Scientist: The target is a response regulator receiver domain-containing protein from Desulfuromusa, possibly just one domain of it.

Its sequence: MERKALVVDDDVYCLDIFIEYLQDKGFNVASSLNPTCLLIEKKLAKCPMDVPCFGIILSDNQMPEMTGLEFFQYQSQRGCKIPVHRKALISGDISPKERDIAEGMGCQLFQKPTSLESIDAWIDSVLDERVNL

The starting minibinder, 69 residues long: MKSDEERAKELVEAIKELAKKNSASKYARKGMKLYKDFKKAIEDGDKKASRKLLNTIFQYYMVLKEKSR

In silico complex, binder last:
Amino acid sequence: MERKALVVDDDVYCLDIFIEYLQDKGFNVASSLNPTCLLIEKKLAKCPMDVPCFGIILSDNQMPEMTGLEFFQYQSQRGCKIPVHRKALISGDISPKERDIAEGMGCQLFQKPTSLESIDAWIDSVLDERVNL
Amino acid sequence: MKSDEERAKELVEAIKELAKKNSASKYARKGMKLYKDFKKAIEDGDKKASRKLLNTIFQYYMVLKEKSR
Repeated sequence: MERKALVVDDDVYCLDIFIEYLQDKGFNVASSLNPTCLLIEKKLAKCPMDVPCFGIILSDNQMPEMTGLEFFQYQSQRGCKIPVHRKALISGDISPKERDIAEGMGCQLFQKPTSLESIDAWIDSVLDERVNL
Repeated sequence: MKSDEERAKELVEAIKELAKKNSASKYARKGMKLYKDFKKAIEDGDKKASRKLLNTIFQYYMVLKEKSR
């Protein structure tokens, strides 16, 4: 699960970029044009997983119907096993209110455009801890 | 101050040059499609869409530039 990544972005160009990048880094990559997980797909009140489904999530914020921030909040409210610090918003536009909420939750924020080097450094910081344990 | 349109044009030209240098013509075509969509959003007065597309063009440029190293 640690080398499994979810990428969510309604922009197919951004999806393609991040899929290719993460695959080159050795990830098994799942992708979607909109927020998705077992909670959403099966309309569950609580996450049934005993372990994290993914090692990391990278999500755009501005998406139809549900923002990336709302997606992360939805998961946290329902017992998602993925640690919030392994979730990142990569957004070109995030309001001050949304930024305050994201920072309060502890998820990573990246402003588009962001370098792949910055994302790589974040991945190393959040997954090396798990690998060494 | 450079307008969003001037910035998008410069980025697309840079994408085309990087794609040519790396014999990767499909990236030039993708860059031109992004620019066409950006211009449409400008024409429609859709500032939210045009800003998002500008950021996508810039993201695409940065990734292509990093891959070209």

Which site are we considering?

Colleague: A helical surface bearing the target's Tyr13, Ile17, Tyr21 and Leu116, the neighbouring loop around Pro113, and several acidic residues. Every structure and change in binding we discuss is a prediction, with no measurement behind it.

Scientist: The first round applies G31A/T56I/F58Y/M62L to the start, which has no reliable placement and so no contacts to name. What happens?

Colleague: It underperforms in silico and also lacks a dependable pose. The start remains the incumbent, our best design so far.

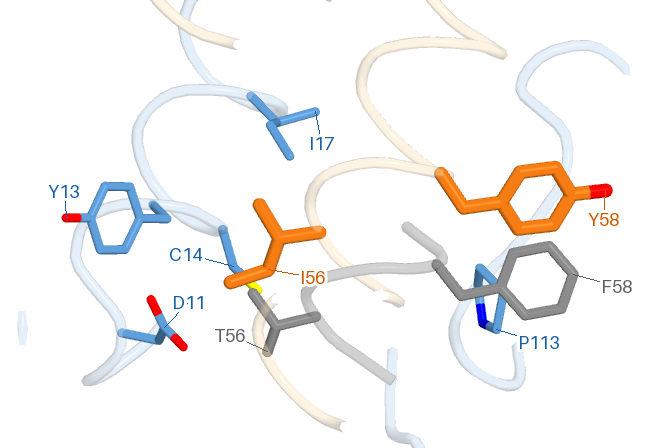
T56I/F58Y near target Asp11, Tyr13, Cys14, Ile17 and Pro113, with old side chains gray, new ones orange and target residues blue. Here and below, any dashes link polar atoms that lie close in one sampled model; only those that persist from model to model count as bonds in the text.

Scientist: What about R7L, in the binder's first helix?

Colleague: That underperforms too. It trades a charge for a hydrophobic group, but without a trustworthy complex, contacts cannot explain the result.

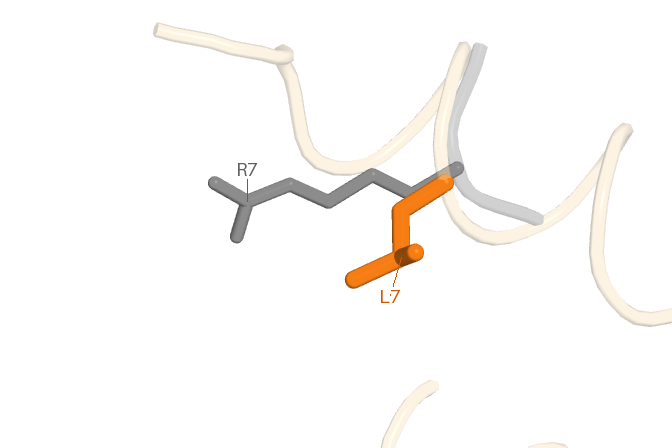
R7L, with no target residue near enough to draw.

Scientist: And K30R/K33E/E66K, rearranging charges on the second and third helices?

Colleague: The incumbent outperforms it in silico. Its placement is still uncertain, as is the reason.

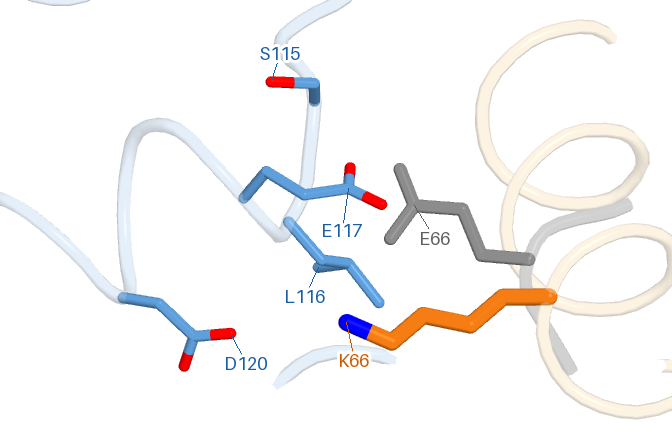
E66K beside target Ser115, Leu116, Glu117 and Asp120.

Scientist: How does M62L do alone?

Colleague: It comes out about level. Exchanging flexible methionine for branched leucine doesn't settle the pose, and the substitution isn't kept.

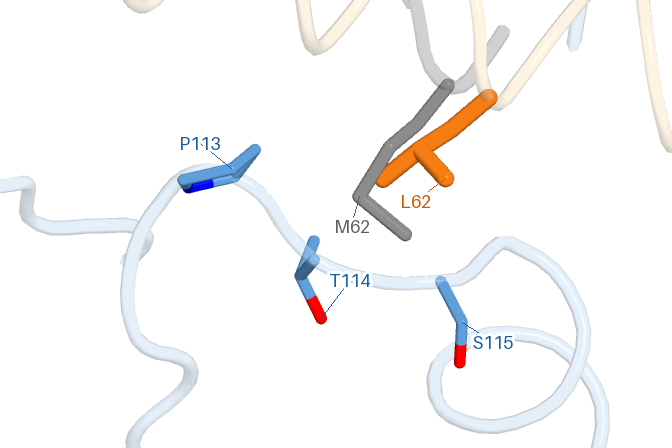
M62L beside target Pro113, Thr114 and Ser115.

Scientist: Next is Y27R/K30F/K52E/E66W, redistributing aromatics and charges.

Colleague: This underperforms the start in silico, again with no credible interface to interpret.

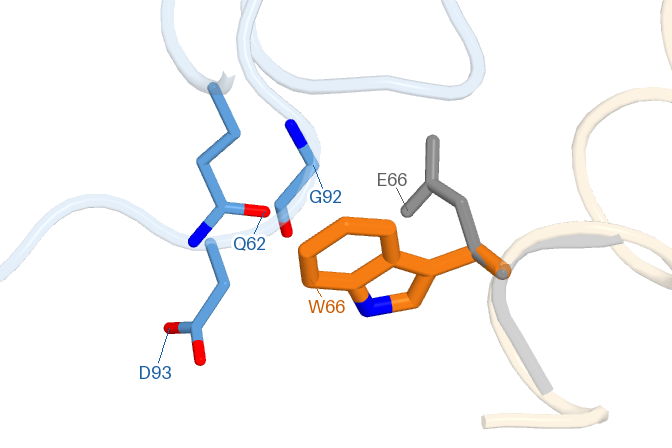
E66W near target Gln62, Gly92 and Asp93, with the old binder overlaid on the new pose.

Scientist: And K33Q/N55D/V63L/E66Y, mostly on the third helix?

Colleague: It outperforms the start in silico by a wide margin and becomes the incumbent, now with a defined pose. The binder's Gln33 rests against target Tyr13, and its Asp55 against Pro113. Its Leu63 nestles among the target's Ile17, Glu20, Tyr21 and Leu116. Its Tyr66 meets target Tyr21, Leu116 and Glu117 and hydrogen-bonds to Asp120.

Leucine plausibly reaches further into the hydrophobic patch than valine, while tyrosine replaces a negative charge near acids with a ring and a hydrogen-bond donor. This round alone cannot divide the credit.

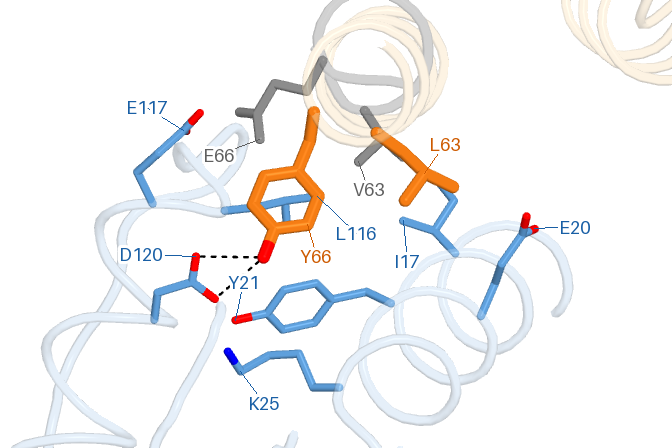
E66Y/V63L among target Ile17, Glu20, Tyr21, Leu116, Glu117 and Asp120.

Scientist: Then F58I/Q59I/L63R. The binder's Leu63 occupies that patch, and its Phe58 touches target Pro113. Its Gln59 contacts target Ile17, Phe18 and Pro113 and hydrogen-bonds to the Thr114 backbone.

Colleague: The variant heavily underperforms in silico, and the pose becomes unreliable. Isoleucine's side chain cannot make that hydrogen bond, and arginine would bring charge into a largely hydrophobic spot. Either could contribute, as could losing the ring.

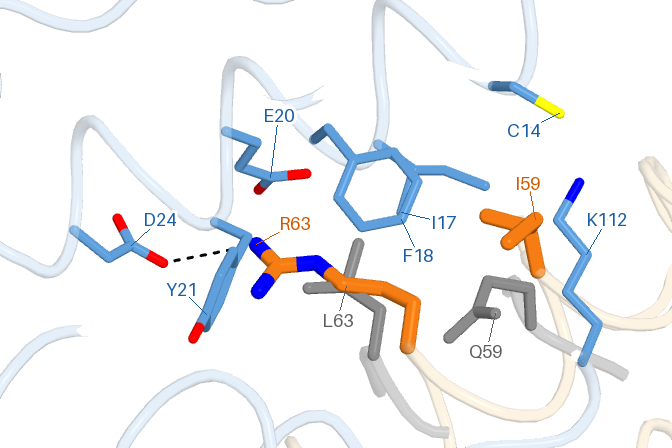
Q59I/L63R near target Ile17, Phe18, Glu20 and Tyr21.

Scientist: What of R69Q? The binder's terminal arginine forms a salt bridge with target Glu117.

Colleague: It roughly ties with the incumbent, so Arg69 stays. Glutamine only grazes Glu117, suggesting that this bridge adds little, perhaps because chain ends are mobile and well solvated.

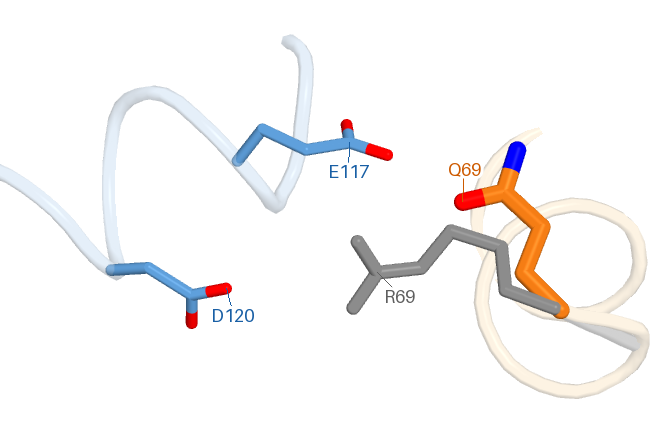
R69Q near target Glu117 and Asp120.

Scientist: Now S50A/K52I/T56I/Y66E. The binder's Ser50 has no consistent contact, while its Lys52 pairs with target Asp10 and touches Asp11. Its Thr56 hydrogen-bonds to target Asp11 and touches Tyr13 and Cys14, and its Tyr66 bonds to Asp120.

Colleague: It underperforms by a long way in silico. The binder adopts a different pose, with positions 50, 52 and 56 making no lasting contact. Its Glu66 touches target Gly92 and forms a salt bridge with Lys112. Repulsion from the target's Glu117 and Asp120 may encourage the move, though other contacts are lost simultaneously.

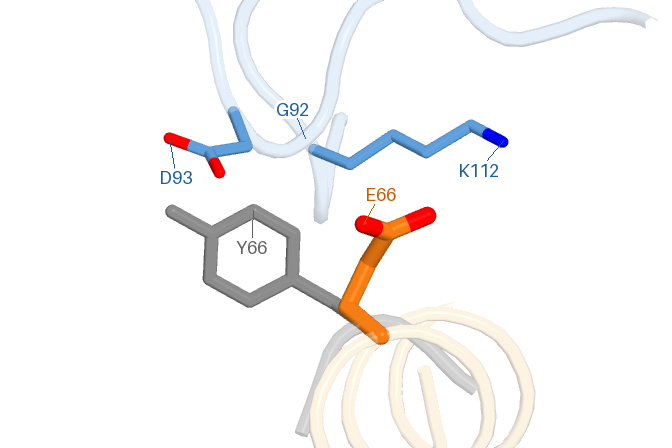
Y66E near target Gly92, Asp93 and Lys112, with the old binder overlaid on the new pose.

Scientist: Q33K/L63V/Y66E restores starting residues where the binder meets target Tyr13 and the patch around Tyr21 and Leu116. How does it fare?

Colleague: The incumbent far outperforms it in silico. No convincing pose survives, consistent with at least one of these positions anchoring the binder.

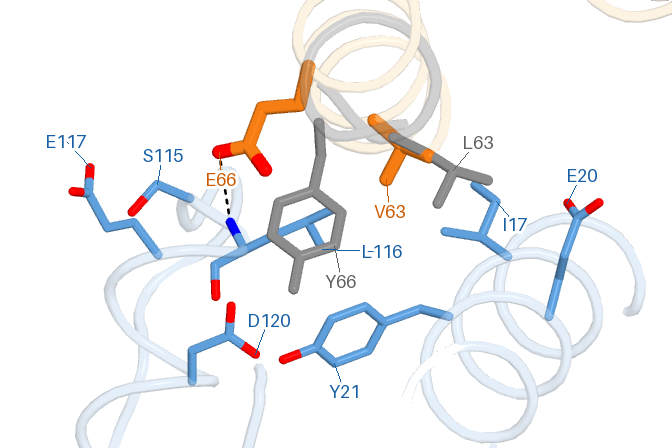
Y66E/L63V near target Ile17, Tyr21, Leu116, Glu117 and Asp120.

Scientist: And Q33K alone, where glutamine lies against target Tyr13?

Colleague: Essentially no change, so Gln33 stays. Lysine leans on Tyr13 too. That points to L63V/Y66E as the likely cause of the previous loss, without separating the two.

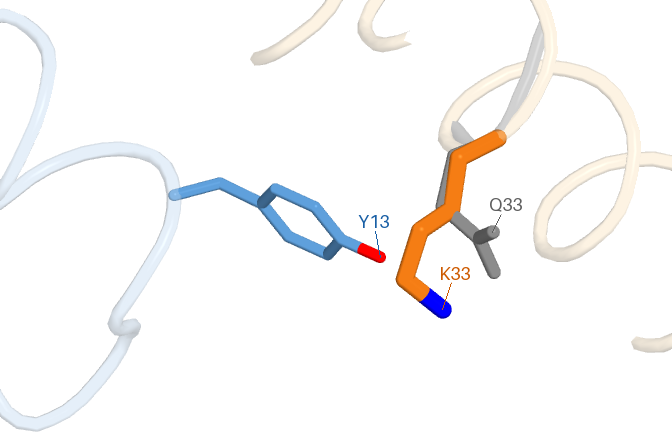
Q33K beside target Tyr13.

Scientist: Next is Y27Q, on the second helix. The binder's tyrosine touches target Glu20 and hydrogen-bonds to it.

Colleague: This outperforms the incumbent in silico and is carried forward. Yet Gln27 has no persistent contact with the target, so the contacts don't explain the gain. A modelled hydrogen bond is not always worth preserving.

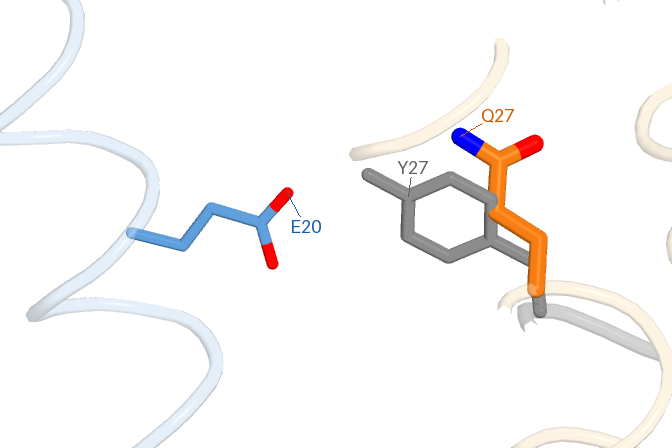
Y27Q near target Glu20.

Scientist: What about L34F/M62A/Y66M? The binder's Leu34 touches target Tyr13, its Met62 lies on Pro113 and Thr114, and its Tyr66 sits between Tyr21 and Asp120.

Colleague: In silico it underperforms severely, with no dependable placement. Alanine would offer less packing, methionine lacks tyrosine's ring and hydroxyl, and phenylalanine might crowd Tyr13. We cannot tell which matters most.

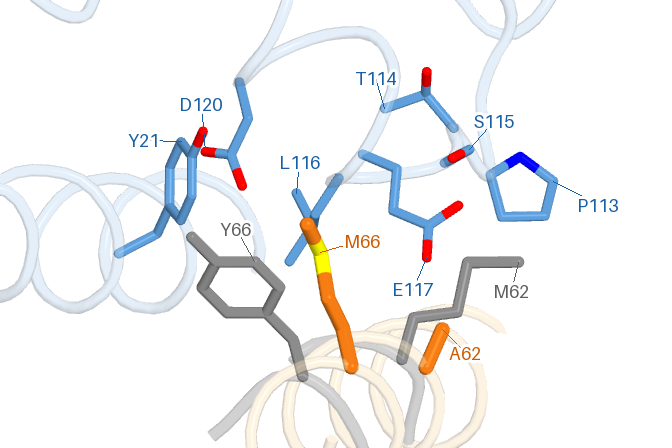
Y66M/M62A near target Tyr21, Pro113, Thr114, Leu116 and Asp120.

Scientist: Then K52Y/D55R/F58I/K67F. The binder's Lys52 pairs with target Asp10, and its Lys67 with Glu20 and Asp24. Its Asp55 and Phe58 both touch target Pro113.

Colleague: It greatly underperforms in silico, and the pose is no longer credible. Removing both lysines probably weakens the charge match with this acidic surface, although the substitutions beside Pro113 could also be responsible.

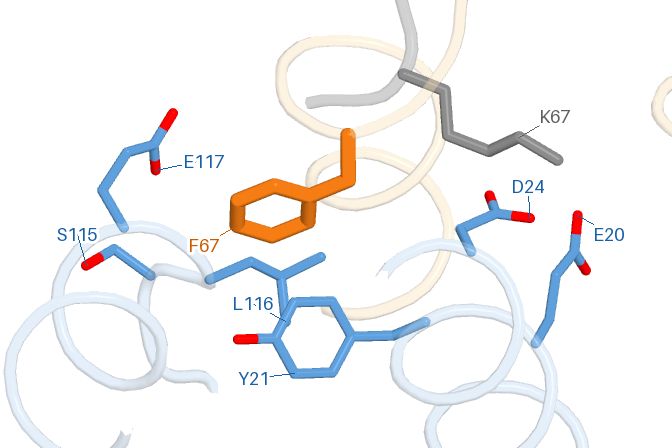
K67F near target Glu20, Tyr21 and Asp24, with the variant overlaid on the earlier design's pose.

Scientist: And D37N/F58W/Q59D? The binder's Asp37 hydrogen-bonds to target Tyr13, its Phe58 meets Pro113, and its Gln59 bonds to the Thr114 backbone.

Colleague: The incumbent outperforms it by a large margin in silico, and its placement is unresolved. Aspartate is shorter than glutamine and would put a charge beside target Ile17 and Phe18, while tryptophan may be too bulky. Neither effect is isolated.

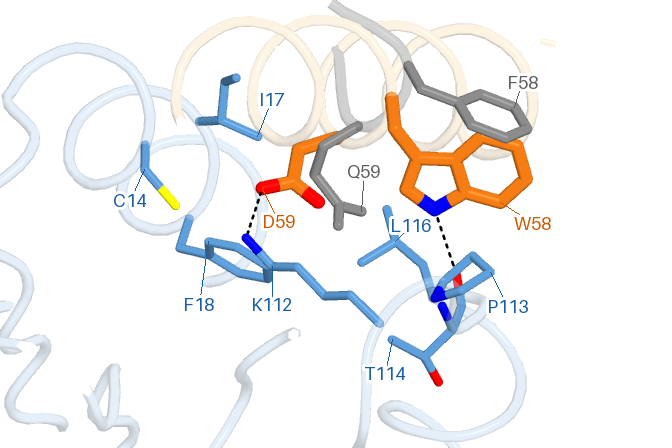
Q59D/F58W near target Ile17, Phe18, Pro113 and Thr114.

Scientist: How about D37E/T56I/M62L? The binder's Asp37 and Thr56 hydrogen-bond to target Tyr13 and Asp11 respectively, and its Met62 rests on Pro113 and Thr114.

Colleague: It outperforms the incumbent in silico and replaces it. Both hydrogen bonds disappear, but the binder's Glu37 still lies against target Tyr13, and its Ile56 against Tyr13 and Cys14. Its Leu62 merely brushes the target from Pro113 to Leu116.

Isoleucine may suit those fairly nonpolar neighbours better than threonine. However, T56I also appears in two underperforming combinations, and M62L alone makes little difference to the start, so no single substitution earns the credit.

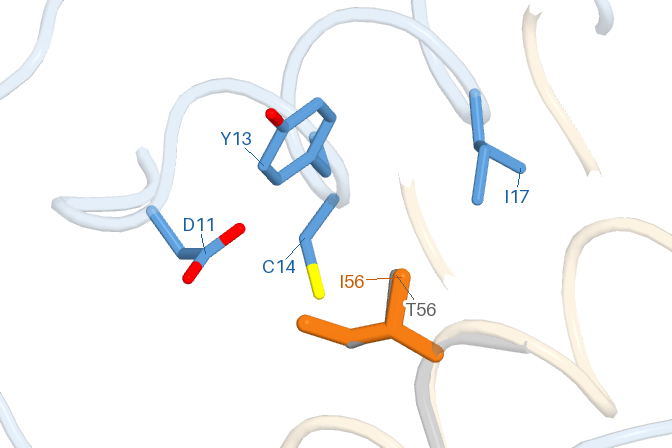
T56I beside target Asp11, Tyr13, Cys14 and Ile17.

Scientist: Which design is best overall?

Colleague: That one, carrying Y27Q/K33Q/D37E/N55D/T56I/M62L/V63L/E66Y. It far outperforms the start in silico, with a confidently predicted interface.

Its sequence: MKSDEERAKELVEAIKELAKKNSASKQARKGMQLYKEFKKAIEDGDKKASRKLLDIIFQYYLLLKYKSR

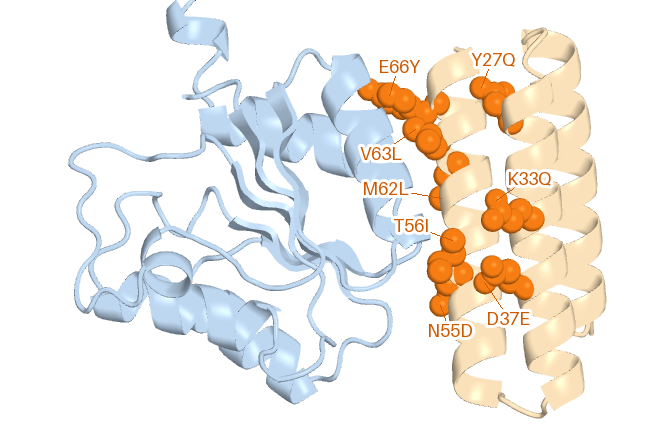
The final complex, with the target pale blue, the binder pale orange and side chains that differ from the start as orange spheres.

Scientist: So what does this target want from a binder?

Colleague: The predictions favor an interface carried by the binder's third helix. The best-supported feature is the pairing of aliphatic Leu63 and aromatic Tyr66 over the target's Ile17, Tyr21 and Leu116, with a hydroxyl reaching Asp120.

More tentatively, they favor neutral, polar Gln59 bonding to the target's Thr114 backbone, Phe58 and Asp55 against its Pro113, and Leu34, Glu37 and Ile56 packing around its Tyr13. The binder's Tyr60 covers target Ile17, while its positive Lys52 and Lys67 complement Asp10 and Glu20. Binder positions 33 and 69 tolerate the alternatives tried, and glutamine is preferred to tyrosine at 27.

They argue against acids at binder positions 59 and 66, valine or arginine at 63, replacing Phe58, and removing those lysines, though each warning comes from substitutions made in combination.